# Mutational analysis of a minibinder against LptC

The target was the LPS export ABC transporter periplasmic protein LptC from Bacteroidota.

Target sequence: MTNVLLYKRLLKAVLLTGCFFVCACENDMHQVEALSKRTTAVEEALNVESYLSQGAVVKAKLIAPLMLRIQSDTPAYEFPKTLHVDFYNDSTQVESQLFARYGRYMQNQNKVLLQDSVIVFNIKGDTLRTNELWWDQNKGNFYTDKPVSIHKGHSDIINAIGMTATQDLEDINLFKIQPSTYLHVADSTLPE

Starting minibinder: MTLEEFRELLPELLEEFKDSNENLFVVYSEDDGIGEFVFTDKDGKTTIYHYDDGEPYLLEDEEE

Predicted structure:
């Protein structure tokens, strides 16, 4: 059935390195919150390298100086001190990269929320800038209802409110294109 | 374990779970030298395995 060479011992798992808090709570609210977070696998982790995958396919690699496990009714992972994400195609090659000052991974939804100075770029150097972006791991796309700025090629700048895009930025659907958009075309003039 | 040992182990673990619908979130903390494998099924249930010496193990037994 399964080739569980390393996983056979999972049935004998022991709390050996449970330095990520597995204690009972106390009455002190600060102590209770700290102890409650210790019932999760990771409360705080420094200099992390993370992989988001489905099956044998890595979808993204995430690097951050700080990760927090957020205990809530829907547990999540937070990256409050910047993060960098490599997004992979189906051949496990990086097809785009992202930087943001804040990220939140909701694993049960397979979605990442990215906020504050979000920048995405693909291998051609096309860039997308926004203050809030969602990544859908299942679909391999980005979406937002916020203002976005997209720089394509040498001189094309597209400003819009709302967008969906494939994570390689090759297929972009803009909802409301703004008048500040500038396209470099022969004999074309801006709308002004 | 080292970051390089973690990266070498990752493909074998991914292959072991390729037939499940589970999503895998793998975290390695360089300062702690500890890896975690967080599996989430389609019902949203998570299972966490720790990996600090080449063998994964459950951090805690699930409650009955």
């Amino acid at each position: 059935m399964t080739n569980v060479l390393l996983y056979k011992r999972l049935l004998k798992a022991v709390l050996l390195t449970g330095c990520f808090f597995v204690c009972a709570c106390e009455n002190d609210m600060h102590q209770v919150e700290a102890l409650s977070k210790r019932t999760t696998a990771v409360e705080e982790a420094l200099n992390v390298e993370s992989y988001l995958s489905q099956g044998a396919v890595v979808k993204a690699k995430l690097i951050a100086p700080l990760m927090l496990r957020i205990q809530s009714d829907t547990p999540a992972y937070e990256f409050p001190k910047t993060l960098h994400v490599d997004f992979y195609n189906d051949s496990t090659q990086v097809e785009s990269q992202l930087f943001a000052r804040y990220g939140r991974y909701m694993q049960n939804q397979n979605k990442v929320l990215l906020q504050d100075s979000v920048i995405v770029f693909n291998i051609k150097g096309d860039t997308l800038r926004t203050n809030e972006l969602w990544w859908d791991q299942n679909k391999g796309n980005f979406y937002t209802d916020k203002p976005v700025s997209i720089h394509k090629g040498h001189s094309d700048i597209i400003n819009a409110i709302g967008m969906t895009a494939t994570q390689d930025l090759e297929d972009i659907n803009l909802f409301k294109i703004q008048p500040s958009t500038y396209l470099h075309v022969a004999d074309s003039t801006l709308p002004e | 374990m080292t970051l390089e040992e973690f990266r070498e182990l990752l493909p074998e673990l991914l292959e072991e779970f390729k037939d499940s619908n589970e999503n895998l979130f793998v975290v390695y903390s360089e300062d702690d030298g500890i890896g975690e494998f967080v599996f989430t099924d389609k019902d949203g249930k998570t299972t966490i395995y720790h990996y600090d010496d080449g063998e994964p193990y459950l951090l805690e037994d699930e409650e009955e």

All structures and binding effects described here were predicted by computation, not measured.

## K18W/I48Y

The K18W/I48Y variant had predicted binding on par with that of the starting design, which remained the current lead. Binder loop residue Lys18 had packed against target Ala56, and Trp18 also reached Gly55. In the binder's third strand, Tyr48 rested against target Arg69, which Ile48 had only grazed. The added contact brought no evident benefit.

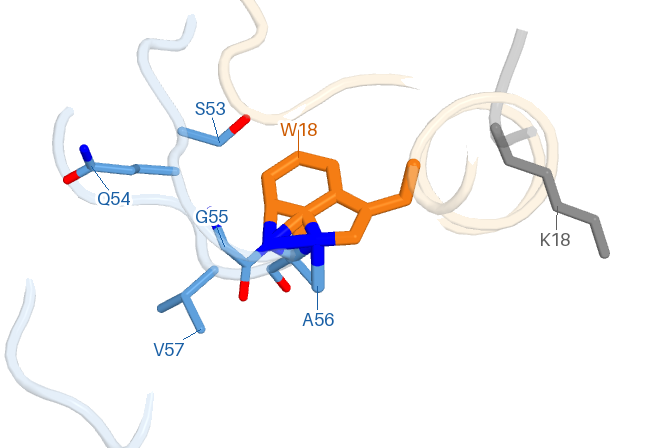
K18W near target Gly55 and Ala56, with the old side chain gray, the new one orange and target residues blue. Throughout, dashed lines are the polar contacts of just the one model drawn; the discussion ignores those that don't recur across predictions.

## D32N/E64N

With D32N/E64N installed, the design was predicted to be a superior binder and became the current lead. Neither binder loop position contacted the target consistently, before or after. As the pose shifted, binder Val27 gained packing against target Ser50, while binder Lys18 left target Ala56. Removing negative charge may have helped, but the contacts offered no clear explanation.

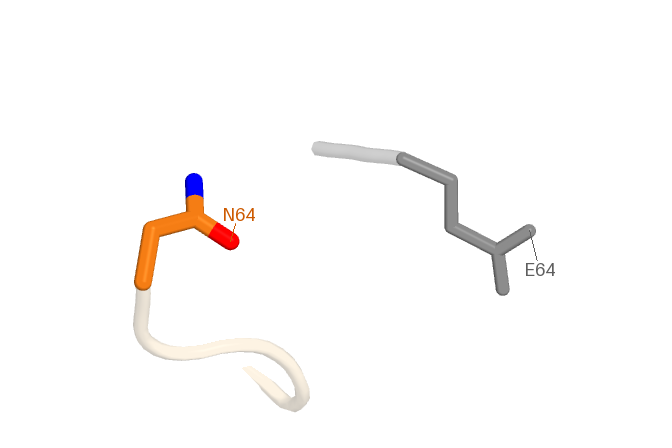
E64N, with no target residue close enough to be drawn.

## E36L

E36L retained the predicted affinity of the current lead and was not adopted. In the binder's second strand, Glu36 had formed a salt bridge with target Arg69 and a hydrogen bond with Tyr77, while lying near the like-charged Glu43. Leu36 instead packed against target Val42. Hydrophobic contact and relief of repulsion may have offset the lost polar interactions.

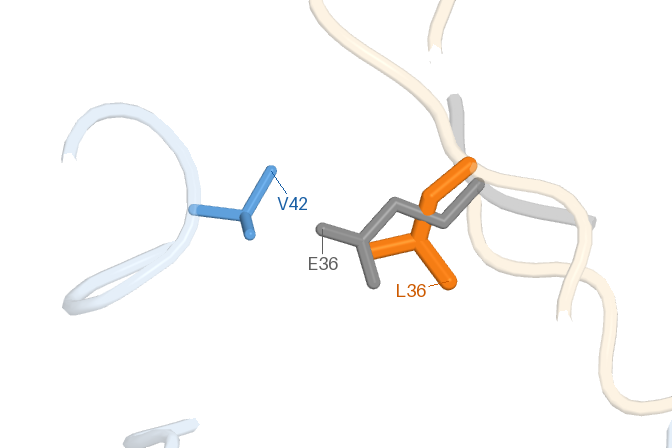
E36L beside target Val42.

## F17W/N23Y

The binder bearing F17W/N23Y was predicted to bind as well as the current lead, which was kept. Phe17, in the binder's helix, had brushed target Gly55 and Ala56, whereas Trp17 made no persistent contact. In the first strand, Tyr23 traded the hydrogen bonds of Asn23 to target Gln54 and Asn110 for one to Asn138, and packed against all of these residues.

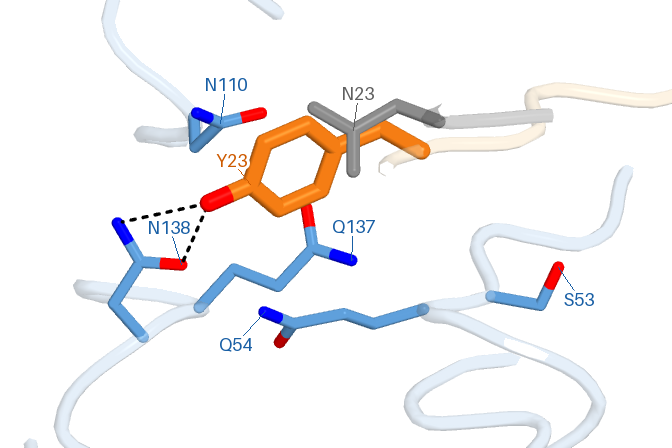
N23Y among target Gln54, Asn110 and Asn138.

## K18F/V27T

After K18F/V27T, the modelled binder held the target about as tightly as the current lead, so neither mutation was kept. Binder Phe18 lay against target Gly55, which Lys18 had only skimmed. In the first strand, Val27 had packed against target Ser50 and Met67. Thr27, similar in shape but carrying a hydroxyl, hydrogen-bonded to Ser50 and packed against Val48 and Met67.

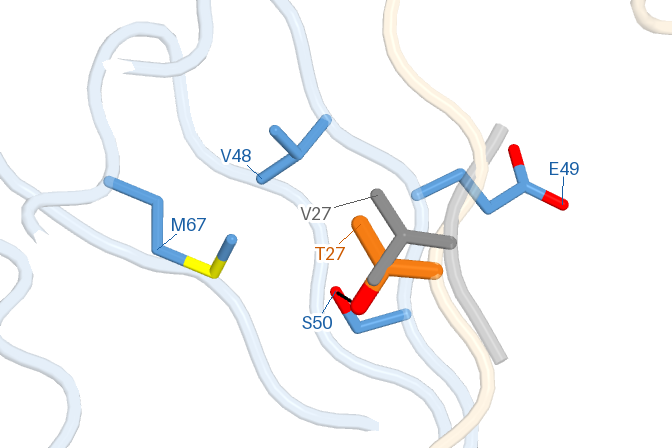
V27T beside target Val48, Ser50 and Met67.

## V26A/D31E

For V26A/D31E, predicted binding was stronger, and this variant became the current lead. Binder Ala26 preserved the backbone pairing of Val26 with target Tyr51. In the following loop, Glu31 still packed against target Leu46 but lacked the hydrogen bond from Asp31 to its backbone. Binder Leu24 gained a backbone hydrogen bond to target Ser53, and binder Leu3 left target Glu49. The smaller alanine may have let the paired strands settle together.

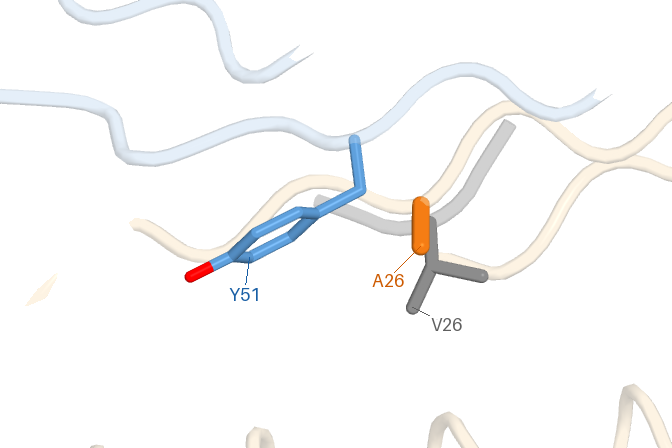
V26A opposite target Tyr51.

## L14F/V38A

L14F/V38A produced a far inferior binder in the prediction and was discarded. In the binder's helix, Phe14 extended the contact of Leu14 with target Ala56 to Ser53 and Val58. In the second strand, Val38 had lightly touched target Tyr77 and Gln107, whereas Ala38 hydrogen-bonded to Gln107 through its backbone. These gains did not explain the loss; crowding by the ring or a cavity left by alanine were possible causes.

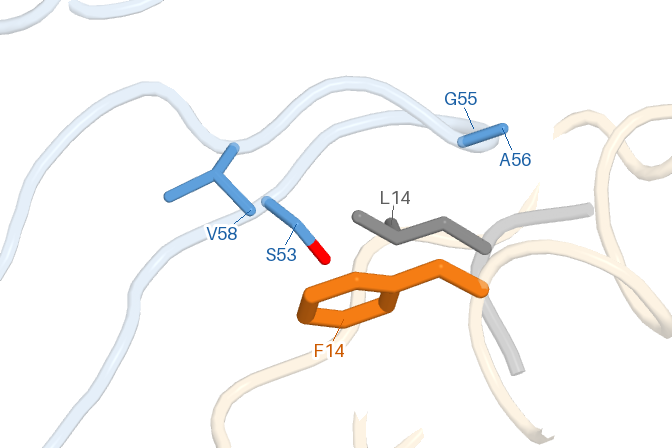
L14F near target Ser53, Ala56 and Val58.

## E12D

Predicted affinity was retained with E12D, and the current lead stood. This helix position had no lasting target contact with either acidic side chain. Binder Asn23 gained a hydrogen bond to the backbone of target Gln107, without apparent benefit.

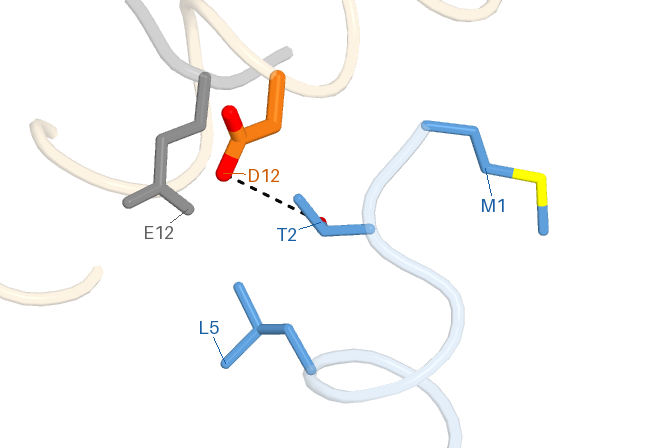
E12D with target Met1, Thr2 and Leu5.

## F25L/D61E

The binder carrying F25L/D61E was predicted to bind worse than the current lead and was set aside. Phe25, in the binder's first strand, had packed against target Ser50, Leu52, Met67, Tyr77 and Tyr105. Leu25 lost Ser50 and Met67, and binder Val27 also lost Ser50. Loop position 61 stayed clear of the target, suggesting that the cost came from leucine underfilling this largely hydrophobic patch.

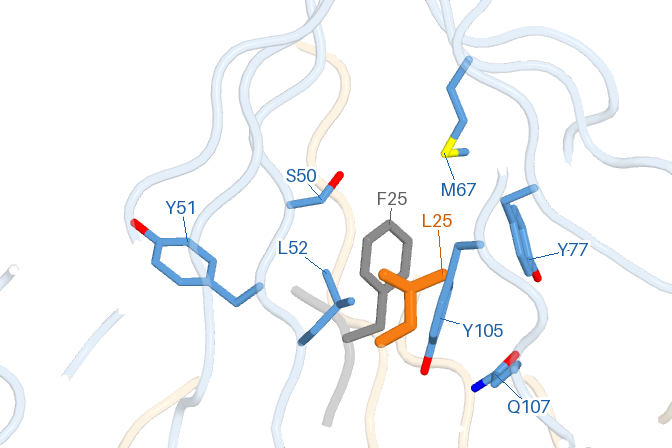
F25L among target Ser50, Leu52, Met67, Tyr77 and Tyr105.

## F6Y/L24I

After F6Y/L24I, the modelled binder held the target far more loosely, and the current lead was unchanged. In the binder's helix, Tyr6 packed against target Tyr51 as Phe6 had, and Ile24 kept the backbone bonds of Leu24 to target Ser53. Binder Val27 lost its contact with target Ser50, but so small a change did not account for the large decline.

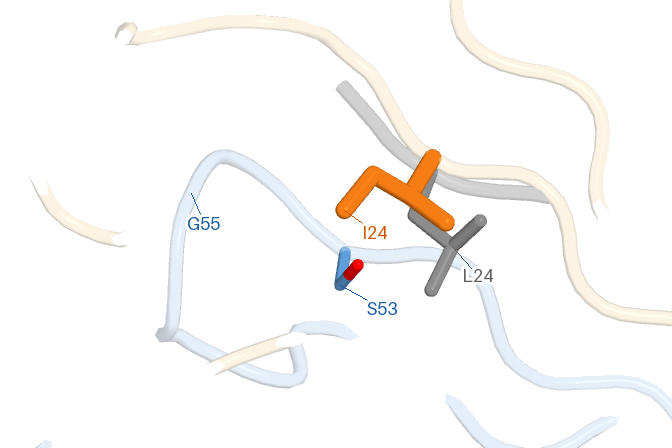
L24I near target Ser53 and Gly55.

## E16F/S29Y

The E16F/S29Y variant showed weaker predicted binding than the current lead and was dropped. Helix position 16 made no stable target contact in either form. Binder Ser29 had packed against target Ala45 and hydrogen-bonded to the Leu46 backbone. Tyr29 kept Ala45, reached Met67 and bonded to Arg69 instead. Losing the short link to the target backbone may have outweighed the new contacts, although Phe16 could also have contributed.

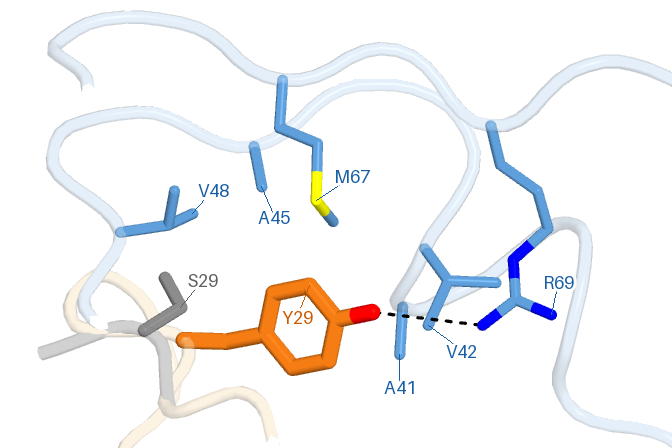
S29Y near target Ala45, Met67 and Arg69.

## E31D

With E31D installed, the design was predicted to be an equivalent binder, and Glu31 was kept. Both acidic side chains packed against target Leu46. Because this reversion cost nothing evident, V26A was the likely source of the earlier V26A/D31E gain.

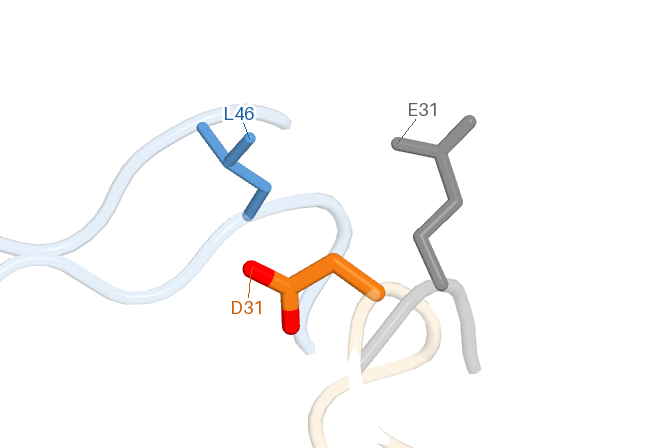
E31D beside target Leu46.

## L9Y/E22Y

Predicted affinity was diminished by L9Y/E22Y, which was not carried forward. In the binder's helix, Leu9 had grazed target Val4, whereas Tyr9 packed against target Leu5. Loop residue Tyr22 maintained the backbone pairing of Glu22 with target Gly55. The contacts left the decline unexplained.

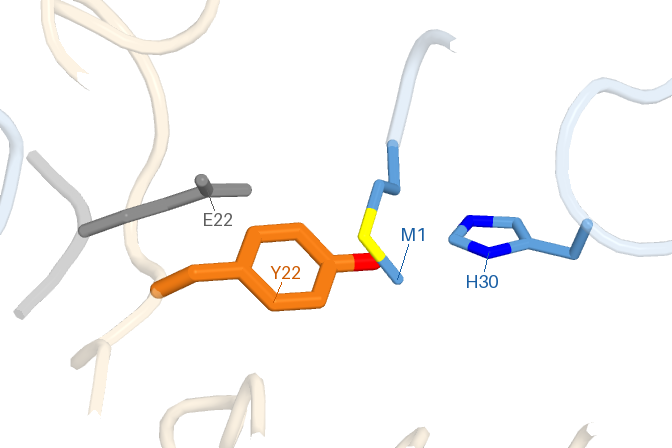
E22Y with target Met1 and His30.

## E12M/F25L

The binder bearing E12M/F25L was expected to bind worse than the current lead and was rejected. Binder Met12, like Glu12, did not engage the target. Leu25 again lost target Ser50 and Met67, and binder Val27 again left Ser50. The same result alongside a different noncontacting mutation strengthened the case for phenylalanine at position 25.

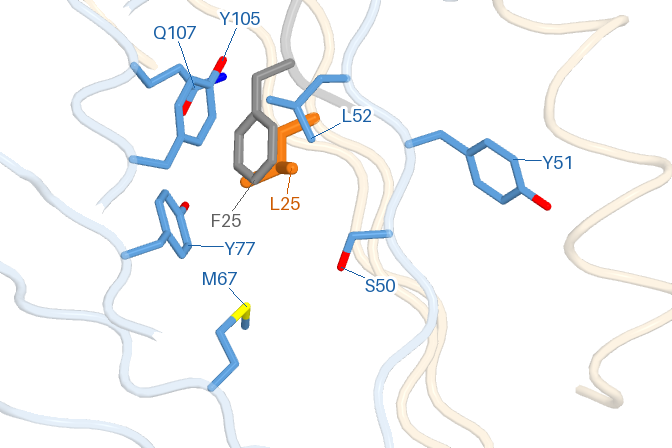
F25L among target Ser50, Leu52, Met67, Tyr77 and Tyr105.

## H50R

After H50R, the modelled binder held the target more tightly and became the current lead. Neither histidine nor arginine at this third-strand position touched the target consistently. In the shifted pose, however, binder Lys18 regained target Ala56, and binder Asn23 hydrogen-bonded to the backbone and side chain of target Gln107. The effect was probably indirect, perhaps acting through the binder's charge or fold.

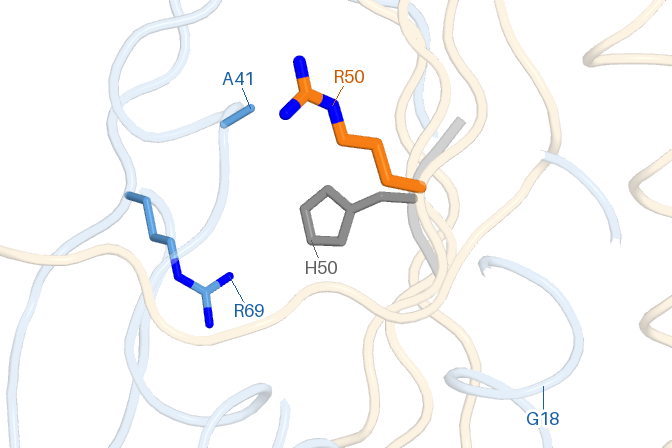
H50R with target Gly18, Ala41 and Arg69.

## S20A/L24F

For S20A/L24F, predicted binding was weaker, so the current lead was retained. Binder loop position 20 remained without steady contact. Phe24 still paired with the backbone of target Ser53 but lost the additional hydrogen bond made by Leu24, and binder Asn23 lost its bonds to target Gln107. The bulkier ring may have displaced this end of the strand, though its effect was not isolated.

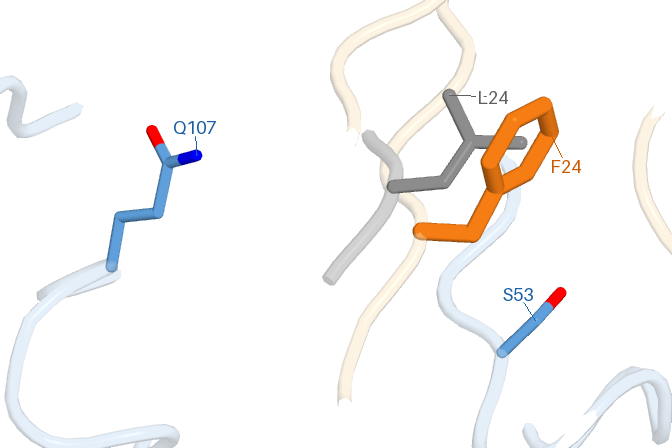
L24F near target Ser53 and Gln107.

## A26L

A26L gave a far inferior predicted binder and was discarded. Binder Leu26 still paired with the backbone of target Tyr51, but Lys18 lost target Ala56 and Asn23 lost its bonds to target Gln107. With alanine apparently preferred over both valine and leucine, this position seemed to have little room for a side chain.

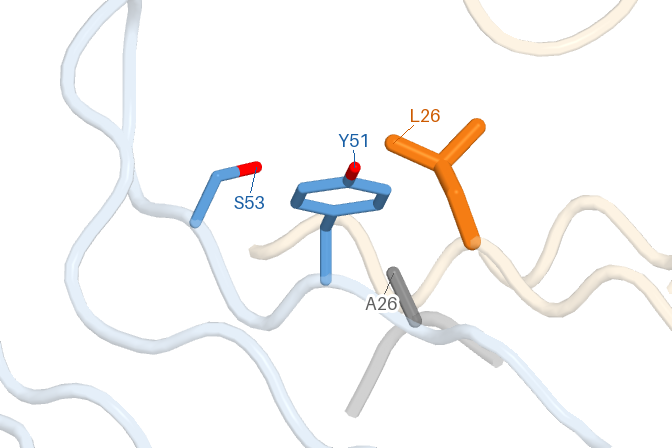
A26L near target Tyr51 and Ser53.

## Final design and target preferences

The best design carried V26A/D31E/D32N/H50R/E64N. Its predicted binding was far better than that of the starting design, and its interface was modelled with confidence.

Final minibinder: MTLEEFRELLPELLEEFKDSNENLFAVYSEENGIGEFVFTDKDGKTTIYRYDDGEPYLLEDEEN

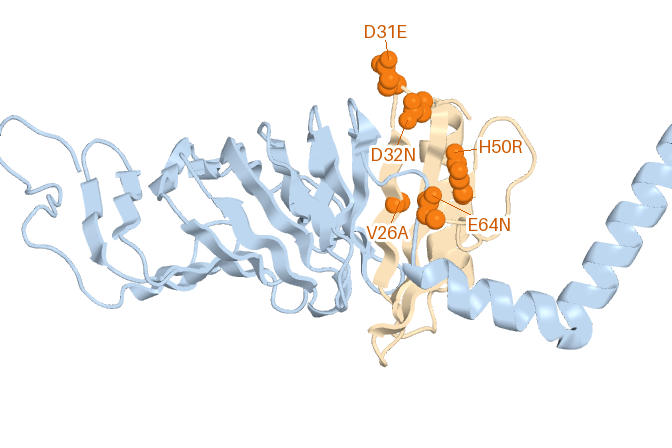
The final complex, with the target pale blue, the binder pale orange and side chains differing from the start as orange spheres.

The predictions favored a binder strand running along the target's own, with binder residues 22, 24, 26, 28 and 30 pairing with the backbone of target Gly55, Ser53, Tyr51, Glu49 and Asn47. Along it, they favored a small alanine at 26 and an aromatic Phe25 covering target Leu52, Met67, Tyr77 and Tyr105. Leu24, a compact valine or threonine at 27 and a short, hydrogen-bonding Ser29 also appeared suitable, and either acidic residue served at 31.

Around the strand, binder Phe6 and Leu10 packed against target Tyr51, Leu14 met Ala56, and Arg7 formed a salt bridge with Glu49. Binder Asn23, Val38 and Thr40 engaged target Gln107. Away from the interface, the predictions favored Arg50 and the neutral pair Asn32 and Asn64.

They argued against enlarging position 26 or shrinking Phe25 to leucine and, less conclusively because the mutations were paired, against replacing Leu24 or adding aromatic bulk at 14 or 29. Extra contact alone did not reliably improve predicted binding.